The antibody Fv studied here covers a patch of helix and loop on a DUF4911 domain-containing protein from Flavobacterium. Leucines and aromatic rings mingle on this surface with threonines, a histidine and an arginine.

Target: MNFYQLTILHKDSLHISTIQRFAHTYGAVYSAPTNNKDGITFEFEFPTYNQMKDFIAALDTLNPRLFSK

Starting design: VH: QVQLVQSGAEVKKPGSSVKVSCKASGGSIRNYAVGWVRQAPGQGLEWVGSVIVIFDEPNYARKFQGRVTITADKSSNIAYMELTSLRFEDTAVYYCARSKLFLSRDSDDLFFTDADVWGQGTTVTVSS VL: QSALTQPPSASGSPGQSVTISCTGTYNDIGRYDAVSWYQQHAGKVPKLMIFEVNKRPSGVPDRFSGSKSGNTASLTVSGLQAEDEADYYCSSFASDDSPFVFGGGTKLTVL

In silico complex, binder last:
Amino acid sequence: MNFYQLTILHKDSLHISTIQRFAHTYGAVYSAPTNNKDGITFEFEFPTYNQMKDFIAALDTLNPRLFSK
Amino acid sequence: QVQLVQSGAEVKKPGSSVKVSCKASGGSIRNYAVGWVRQAPGQGLEWVGSVIVIFDEPNYARKFQGRVTITADKSSNIAYMELTSLRFEDTAVYYCARSKLFLSRDSDDLFFTDADVWGQGTTVTVSS
Amino acid sequence: QSALTQPPSASGSPGQSVTISCTGTYNDIGRYDAVSWYQQHAGKVPKLMIFEVNKRPSGVPDRFSGSKSGNTASLTVSGLQAEDEADYYCSSFASDDSPFVFGGGTKLTVL
């Protein structure tokens, strides 16, 4: 219902677990991320729109270089 | 716009404990680190420790390990520092401060880095 | 525990430039762009002046600038004004002994 896709660079793969923990605190469910040519792609599903919106806003509190696109 | 307001001054005896609160208004601390920094009279700034609020994961300076507990209540938007077994040299102003979360490229841990908002300070006096 | 070394004092006349150094190890300073600088006037709370080596928060005048070369970070205050008289502290992410450390502080006097 409320899906959010996030792609990080391959060099940032150390942080997969932390990103998933972060999303989990907002109620996300997810499968293993997908390695592709653009990087590592997460697909998060949230129970509510507000939880998804809050997660997206929270990404800005992490080191900006990690999530710049 | 975000403000950190700390609890009032404390006078404590050696061997007792103190718990200082730090309430945020104008924004949530949920996605931040809250750190505690003290300054003894005439001395420099000294980092005591921090908590990664969203995960309730504290980090303490080695000097304070075993005597300090730093916590946060996400729902009330309040962080706490408790320092036990107080000594005369613990007399200081204790500041809380907020920081964005730092992701190190060398570990999957989160850290306190840049203290962009500071509380007004809480004077703790340890005296007989 | 790793300590960041600052000179205990620095001075300059109005309109001049003053540079305050902050020296650590490779793991304290050289490795990451995580150096910050704080200004503290007597009796006041510290204020963040520089973060990520050379970035200024909103509201900090551009006469405050930061840089790094090897394991030494520097704060430069140009166009020195009387209100710049304060204590200045560097800080960094320090991976040797502690995740965070302050320098010892520098008292800046405006002559």

All structures and binding effects here are model predictions, so experiments might tell a different story. Each round makes swaps in the parent, the best design so far. Numbering runs sequentially along each chain rather than by an antibody scheme. Binder residues are marked heavy or light, and all others belong to the target.

## Round 1: Heavy 30

Heavy R30->I replaces an arginine that rests on Y26 and hydrogen-bonds to it and to the T25 backbone. Computationally, the variant binds comparably to the parent, which stays. Isoleucine only grazes Y26, and heavy N31 slips off F22. The arginine's bonds seem to add little, perhaps because water competes for them.

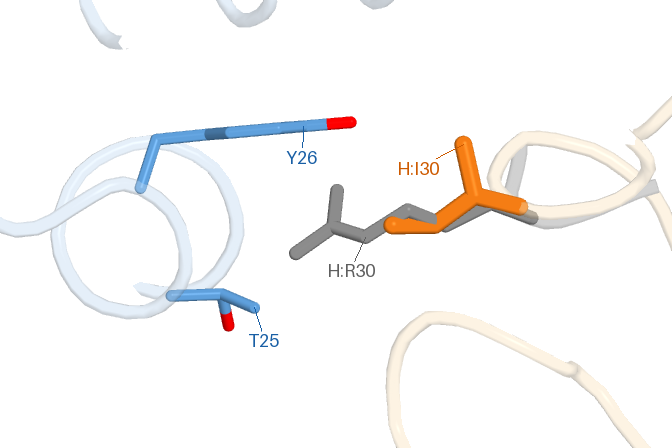
Heavy R30->I near T25 and Y26, with the old side chain gray, the new one orange and the target blue. Dashes in these pictures mark polar contacts in a single prediction; only those that persist from model to model count as bonds in the text.

## Round 2: Heavy 30, 101 and 108

The swaps are heavy R30->Y, L101->T and D108->Q. The leucine lies against L62, its backbone bonded to those of T61 and N63. The aspartate touches L14 and bonds to T18 through both side chain and backbone.

My guess is that the trio weakens binding. Tyrosine leans on T25 and Y26 without the arginine's bonds, threonine loses L62, and glutamine loses the side-chain bond to T18. Any of these losses could be responsible.

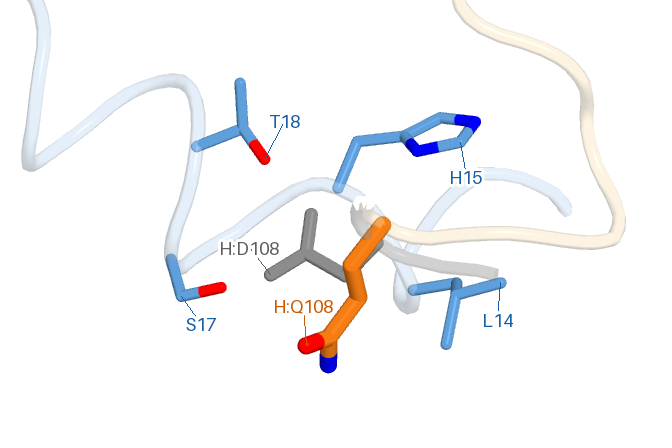
Heavy D108->Q beside L14, H15, S17 and T18.

## Round 3: Heavy 31 and 108

Heavy N31->R accompanies heavy D108->Y at the T18 contact. The asparagine nestles among F22, A58 and T61, bonding to Y26 and T61. The pair likely disfavors complex formation. No reliable pose emerges, so crowding by the larger side chains is only a suspicion.

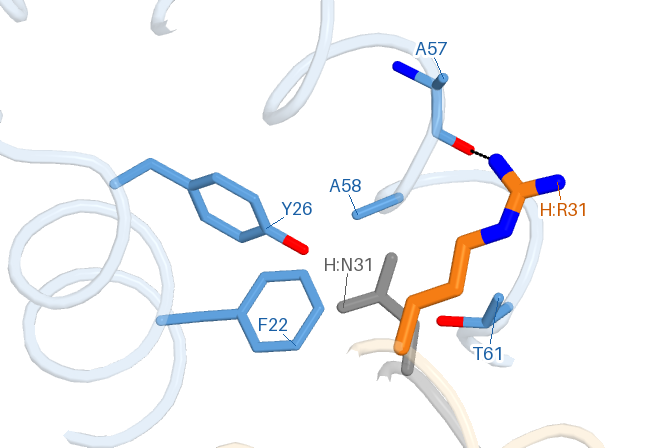
Heavy N31->R among F22, Y26, A57, A58 and T61.

## Round 4: Heavy 110

Heavy L110->I moves the branch point of a side chain resting on T18. The variant's predicted interaction keeps the strength of the parent's, and the swap is not adopted. Isoleucine still meets T18 while other contacts shuffle, suggesting that either hydrophobic shape serves.

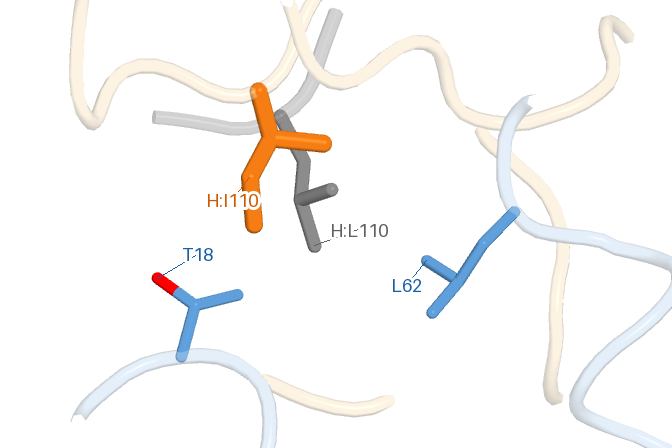
Heavy L110->I with T18 and L62.

## Round 5: Heavy 55, 107 and 108

This round combines heavy F55->R, S107->G and D108->R. The phenylalanine lies across R21, F22 and T25, the serine brushes L14 and H15, and the aspartate bonds to T18.

Computationally, the variant binds far less favorably than the parent. Its placement is uncertain, but trading an aromatic ring for a positive charge beside R21 is one plausible cost.

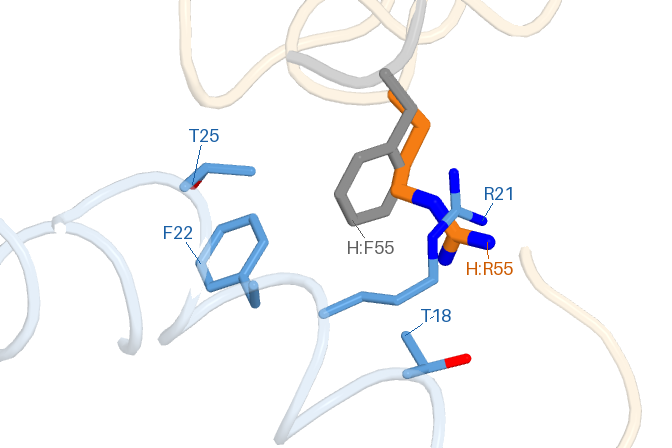
Heavy F55->R, overlaid on the parent's pose, with T18, R21, F22 and T25.

## Round 6: Heavy 31, 54 and 57

Heavy N31->Q lengthens the amide that bonds to Y26, heavy I54->S replaces a side chain touching F22 and T25, and heavy E57->W removes a salt bridge to R21. My guess is that together they weaken binding. The model cannot settle on a pose, though serine would offer F22 less hydrophobic cover.

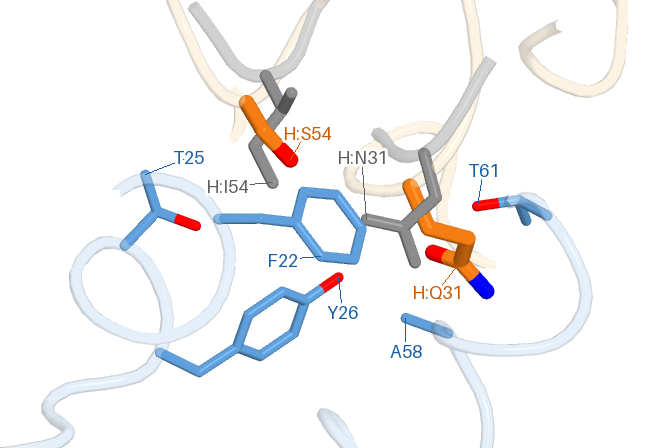
Heavy N31->Q and I54->S near F22, T25, Y26, A58 and T61.

## Round 7: Heavy 101, 103 and 108

Heavy L101->A shortens the leucine on L62, heavy L103->F enlarges the one among H15, L62 and L66, and heavy D108->R reverses the charge beside L14 and T18.

The combination likely disfavors complex formation. Alanine merely skims T61, without the backbone bonds. Phenylalanine trades L66 for T18 and F67, and arginine retains only the backbone bond to T18. The new contacts apparently fail to repay the lost ones.

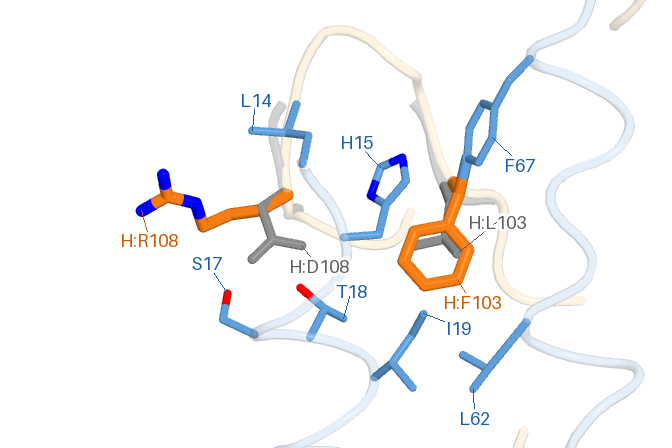
Heavy L103->F and D108->R with L14, H15, T18, L62 and F67.

## Round 8: Heavy 33, 101 and 108

Heavy A33->V alters a residue with no lasting target contact. With it come heavy L101->P, where the leucine meets L62 and bonds to T61 and N63, and heavy D108->S beside T18.

The variant's predicted interaction gains strength, and it becomes the parent. Proline stays on L62, although the backbone bonds drop away, and serine keeps the backbone bond to T18. Heavy I54 now reaches Y26, heavy K100 reaches T61 and heavy L110 reaches F22. Proline may stiffen the loop, and serine may be cheaper to bury than aspartate, but no swap can be credited alone.

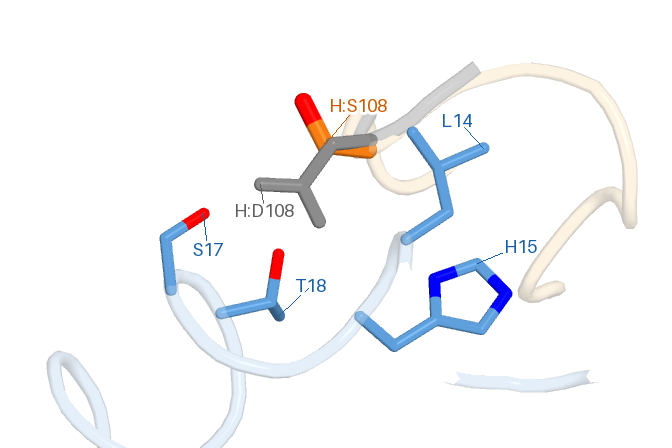
Heavy D108->S beside L14, H15, S17 and T18.

## Round 9: Heavy 30, 101 and 102

Heavy R30->I returns at Y26, heavy P101->L restores the leucine on L62, and heavy F102->Y adds a hydroxyl to a ring touching R65.

Computationally, this variant binds unfavorably compared with the parent. Isoleucine again grazes Y26, leucine adds F22 and tyrosine shifts to N63. Meanwhile, heavy S108 loses its bond to T18 and heavy L110 leaves F22. Since the isoleucine was harmless earlier, the loop swaps are the likelier cause.

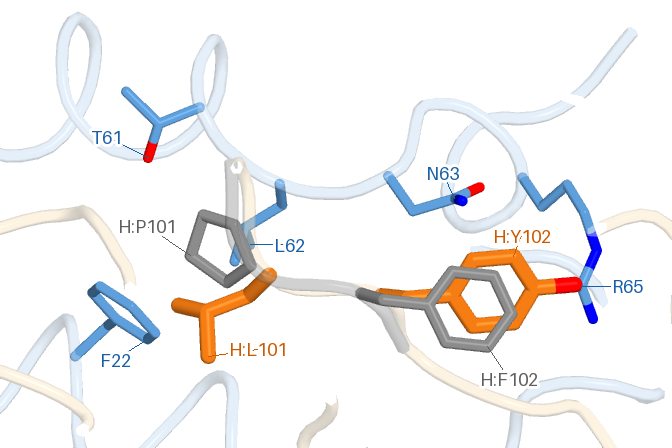
Heavy P101->L and F102->Y with F22, T61, L62, N63 and R65.

## Round 10: Heavy 102 and 108

Heavy F102->W enlarges the ring on R65, and heavy S108->L replaces the serine whose backbone bonds to T18. My guess is that these swaps weaken binding. Tryptophan leaves R65 and only brushes N63, while leucine meets L14 but loses the T18 bond. Extra bulk may unseat the loop.

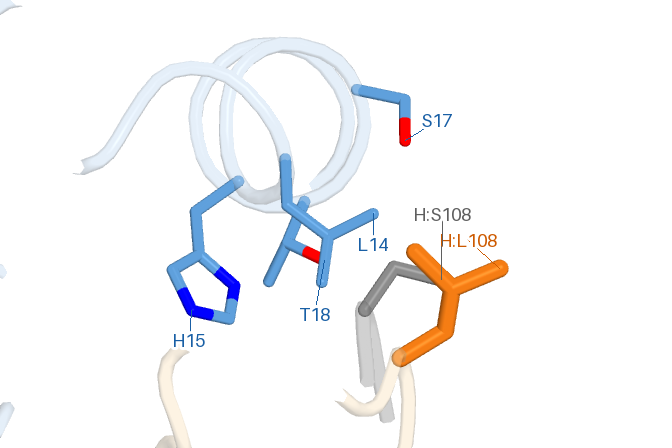
Heavy S108->L beside L14, H15, S17 and T18.

## Round 11: Heavy 101

Heavy P101->R puts a long, charged side chain where proline rests on L62. This swap likely disfavors complex formation, and strongly. No dependable pose results. Arginine probably suits this hydrophobic spot poorly, and it also releases proline's restraint on the backbone.

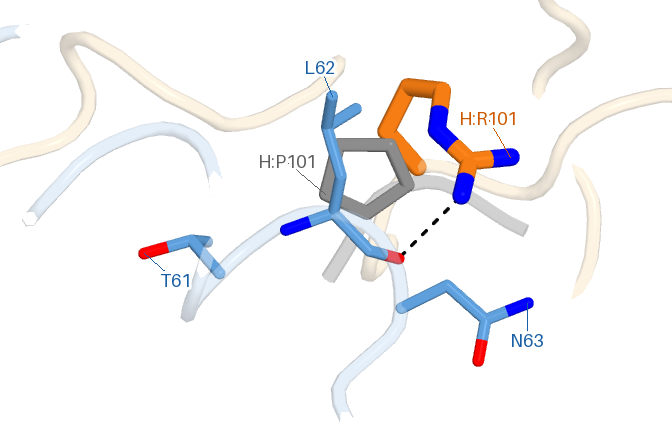
Heavy P101->R near T61, L62 and N63.

## Round 12: Heavy 101 and 106

Heavy P101->W tries a large ring at the L62 contact, while heavy D106->T replaces an aspartate that just reaches L14. The predicted interaction loses a great deal of strength against the parent's. The pose is unresolved, but with arginine also faring badly, space at heavy 101 seems limited.

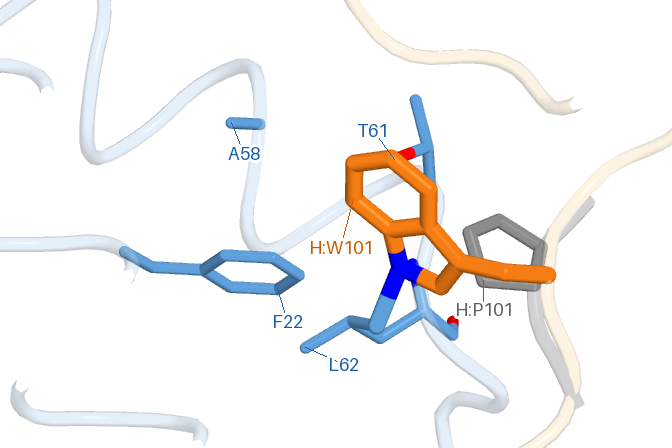
Heavy P101->W among F22, A58, T61 and L62.

## Round 13: Heavy 52

Heavy I52->V trims a residue that has no steady hold on the target. Computationally, the variant binds more favorably and takes over as parent. Valine makes no steady contact either, and the only new encounter brings light K55 near the similarly charged R65. The contacts do not explain the gain.

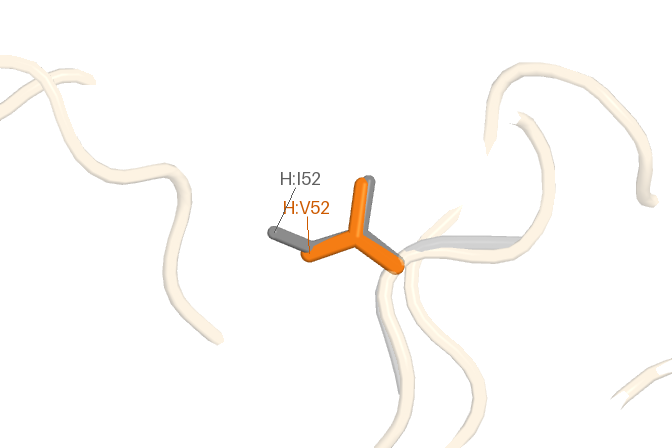
Heavy I52->V, with no target residue close enough to draw.

## Round 14: Heavy 104

Heavy S104->Y enlarges a residue whose backbone bonds to H15. My guess is that it weakens binding. The bond survives, but the ring finds no partner. Heavy F102 meets N63, and heavy R105 moves against K11, where repulsion between positive charges may contribute to the loss.

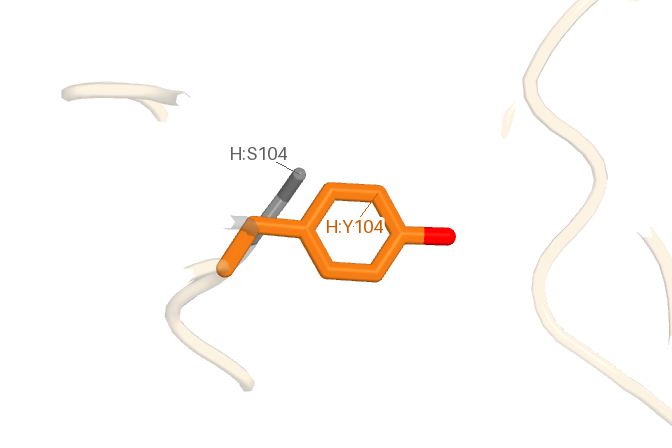
Heavy S104->Y, with no target residue close enough to draw.

## Round 15: Heavy 57 and light 55

Heavy E57->T removes the salt bridge to R21, and light K55->Q removes the positive charge near R65. The pair likely favors complex formation, and both swaps pass into the parent.

Threonine scarcely reaches R21, and glutamine has no steady contact. Heavy L103 gains packing and a backbone bond with N63, and light E52 exchanges its R65 salt bridge for a hydrogen bond to N63. Relieved repulsion and a closer fit at N63 may outweigh the lost bridges, though neither swap is tested alone.

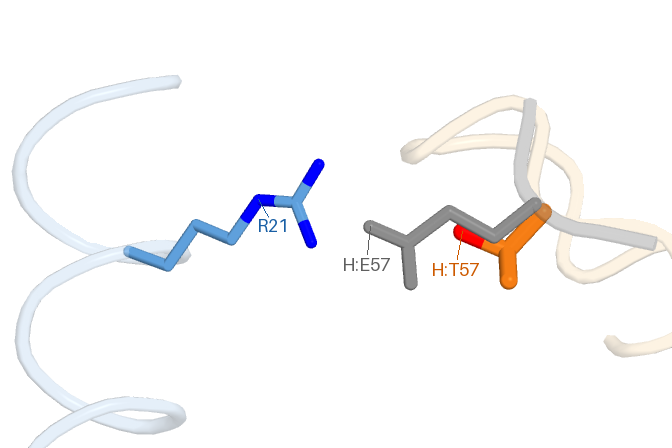
Heavy E57->T beside R21.

## Round 16: Heavy 100

Heavy K100->H replaces a lysine lying against T61. The predicted interaction keeps about the same strength, so the parent stands. Histidine touches T61 and N63 and bonds to the T61 backbone, but light E52 loses its bond to N63. The changes may cancel.

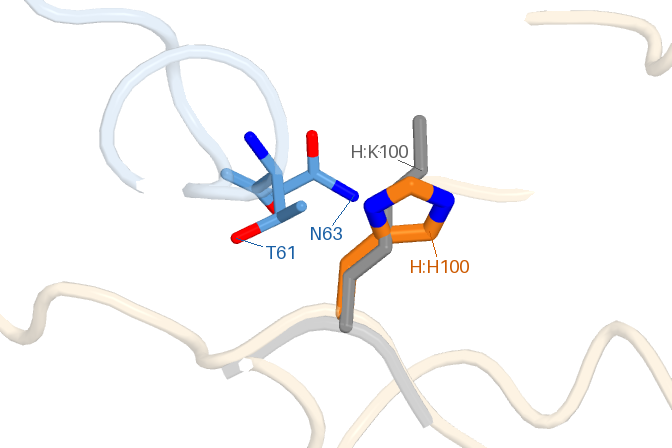
Heavy K100->H with T61 and N63.

## Round 17: Heavy 54 and 55

Heavy I54->Y and F55->I change neighbors that together cover R21, F22, T25 and Y26. Computationally, the variant binds much less favorably than the parent. No trustworthy pose forms, but the patch may need its aliphatic and aromatic partners in their original order.

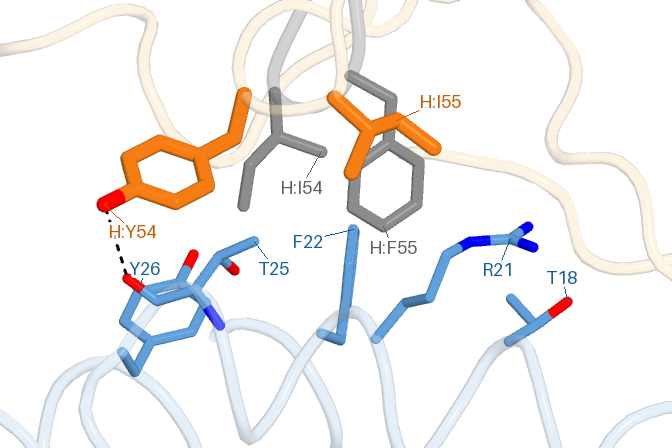
Heavy I54->Y and F55->I with T18, R21, F22, T25 and Y26.

## What this target wants

The best design comes from round 15 and is predicted to bind far better than the start. It carries heavy A33->V, I52->V, E57->T, L101->P and D108->S, plus light K55->Q.

Final design: VH: QVQLVQSGAEVKKPGSSVKVSCKASGGSIRNYVVGWVRQAPGQGLEWVGSVVVIFDTPNYARKFQGRVTITADKSSNIAYMELTSLRFEDTAVYYCARSKPFLSRDSSDLFFTDADVWGQGTTVTVSS VL: QSALTQPPSASGSPGQSVTISCTGTYNDIGRYDAVSWYQQHAGKVPKLMIFEVNQRPSGVPDRFSGSKSGNTASLTVSGLQAEDEADYYCSSFASDDSPFVFGGGTKLTVL

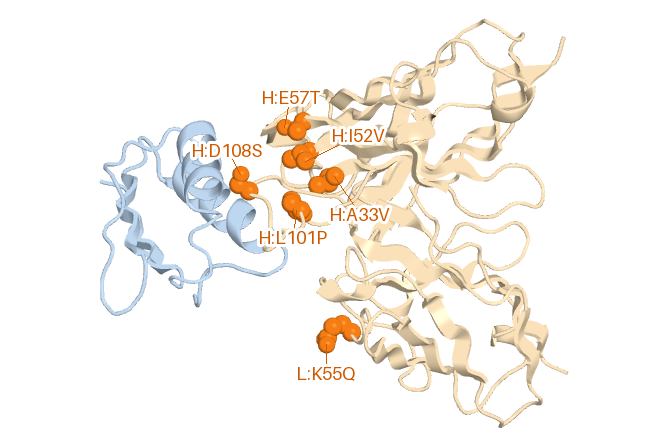
The final complex, with the target pale blue, the binder pale orange and side chains that differ from the start as orange spheres.

The predictions favor hydrophobic cover of the surface around F22, supplied by heavy I54, F55 and L110, with isoleucine also tolerated at heavy 110. Compact heavy N31 bonds to Y26, while the neighboring heavy R30 appears replaceable.

The long heavy loop carries much of the rest. The modelled interface favors compact heavy P101 on T61 and L62, and aliphatic heavy L103 among H15, L62 and L66, both making backbone bonds to N63 in the final pose. Small serines at heavy 104 and 108 accommodate backbone bonds to H15 and T18, and light E52 offers N63 a polar partner.

The predictions discourage arginine at heavy 101 and tyrosine at heavy 104. Less certainly, because those swaps come in groups, they discourage bulk at heavy 31, 101, 102 and 108, reshaping heavy 54 and 55, and positive charge facing R21 or R65. The salt bridges to those two arginines appear dispensable, so the model seems to value a close fit over charge pairing.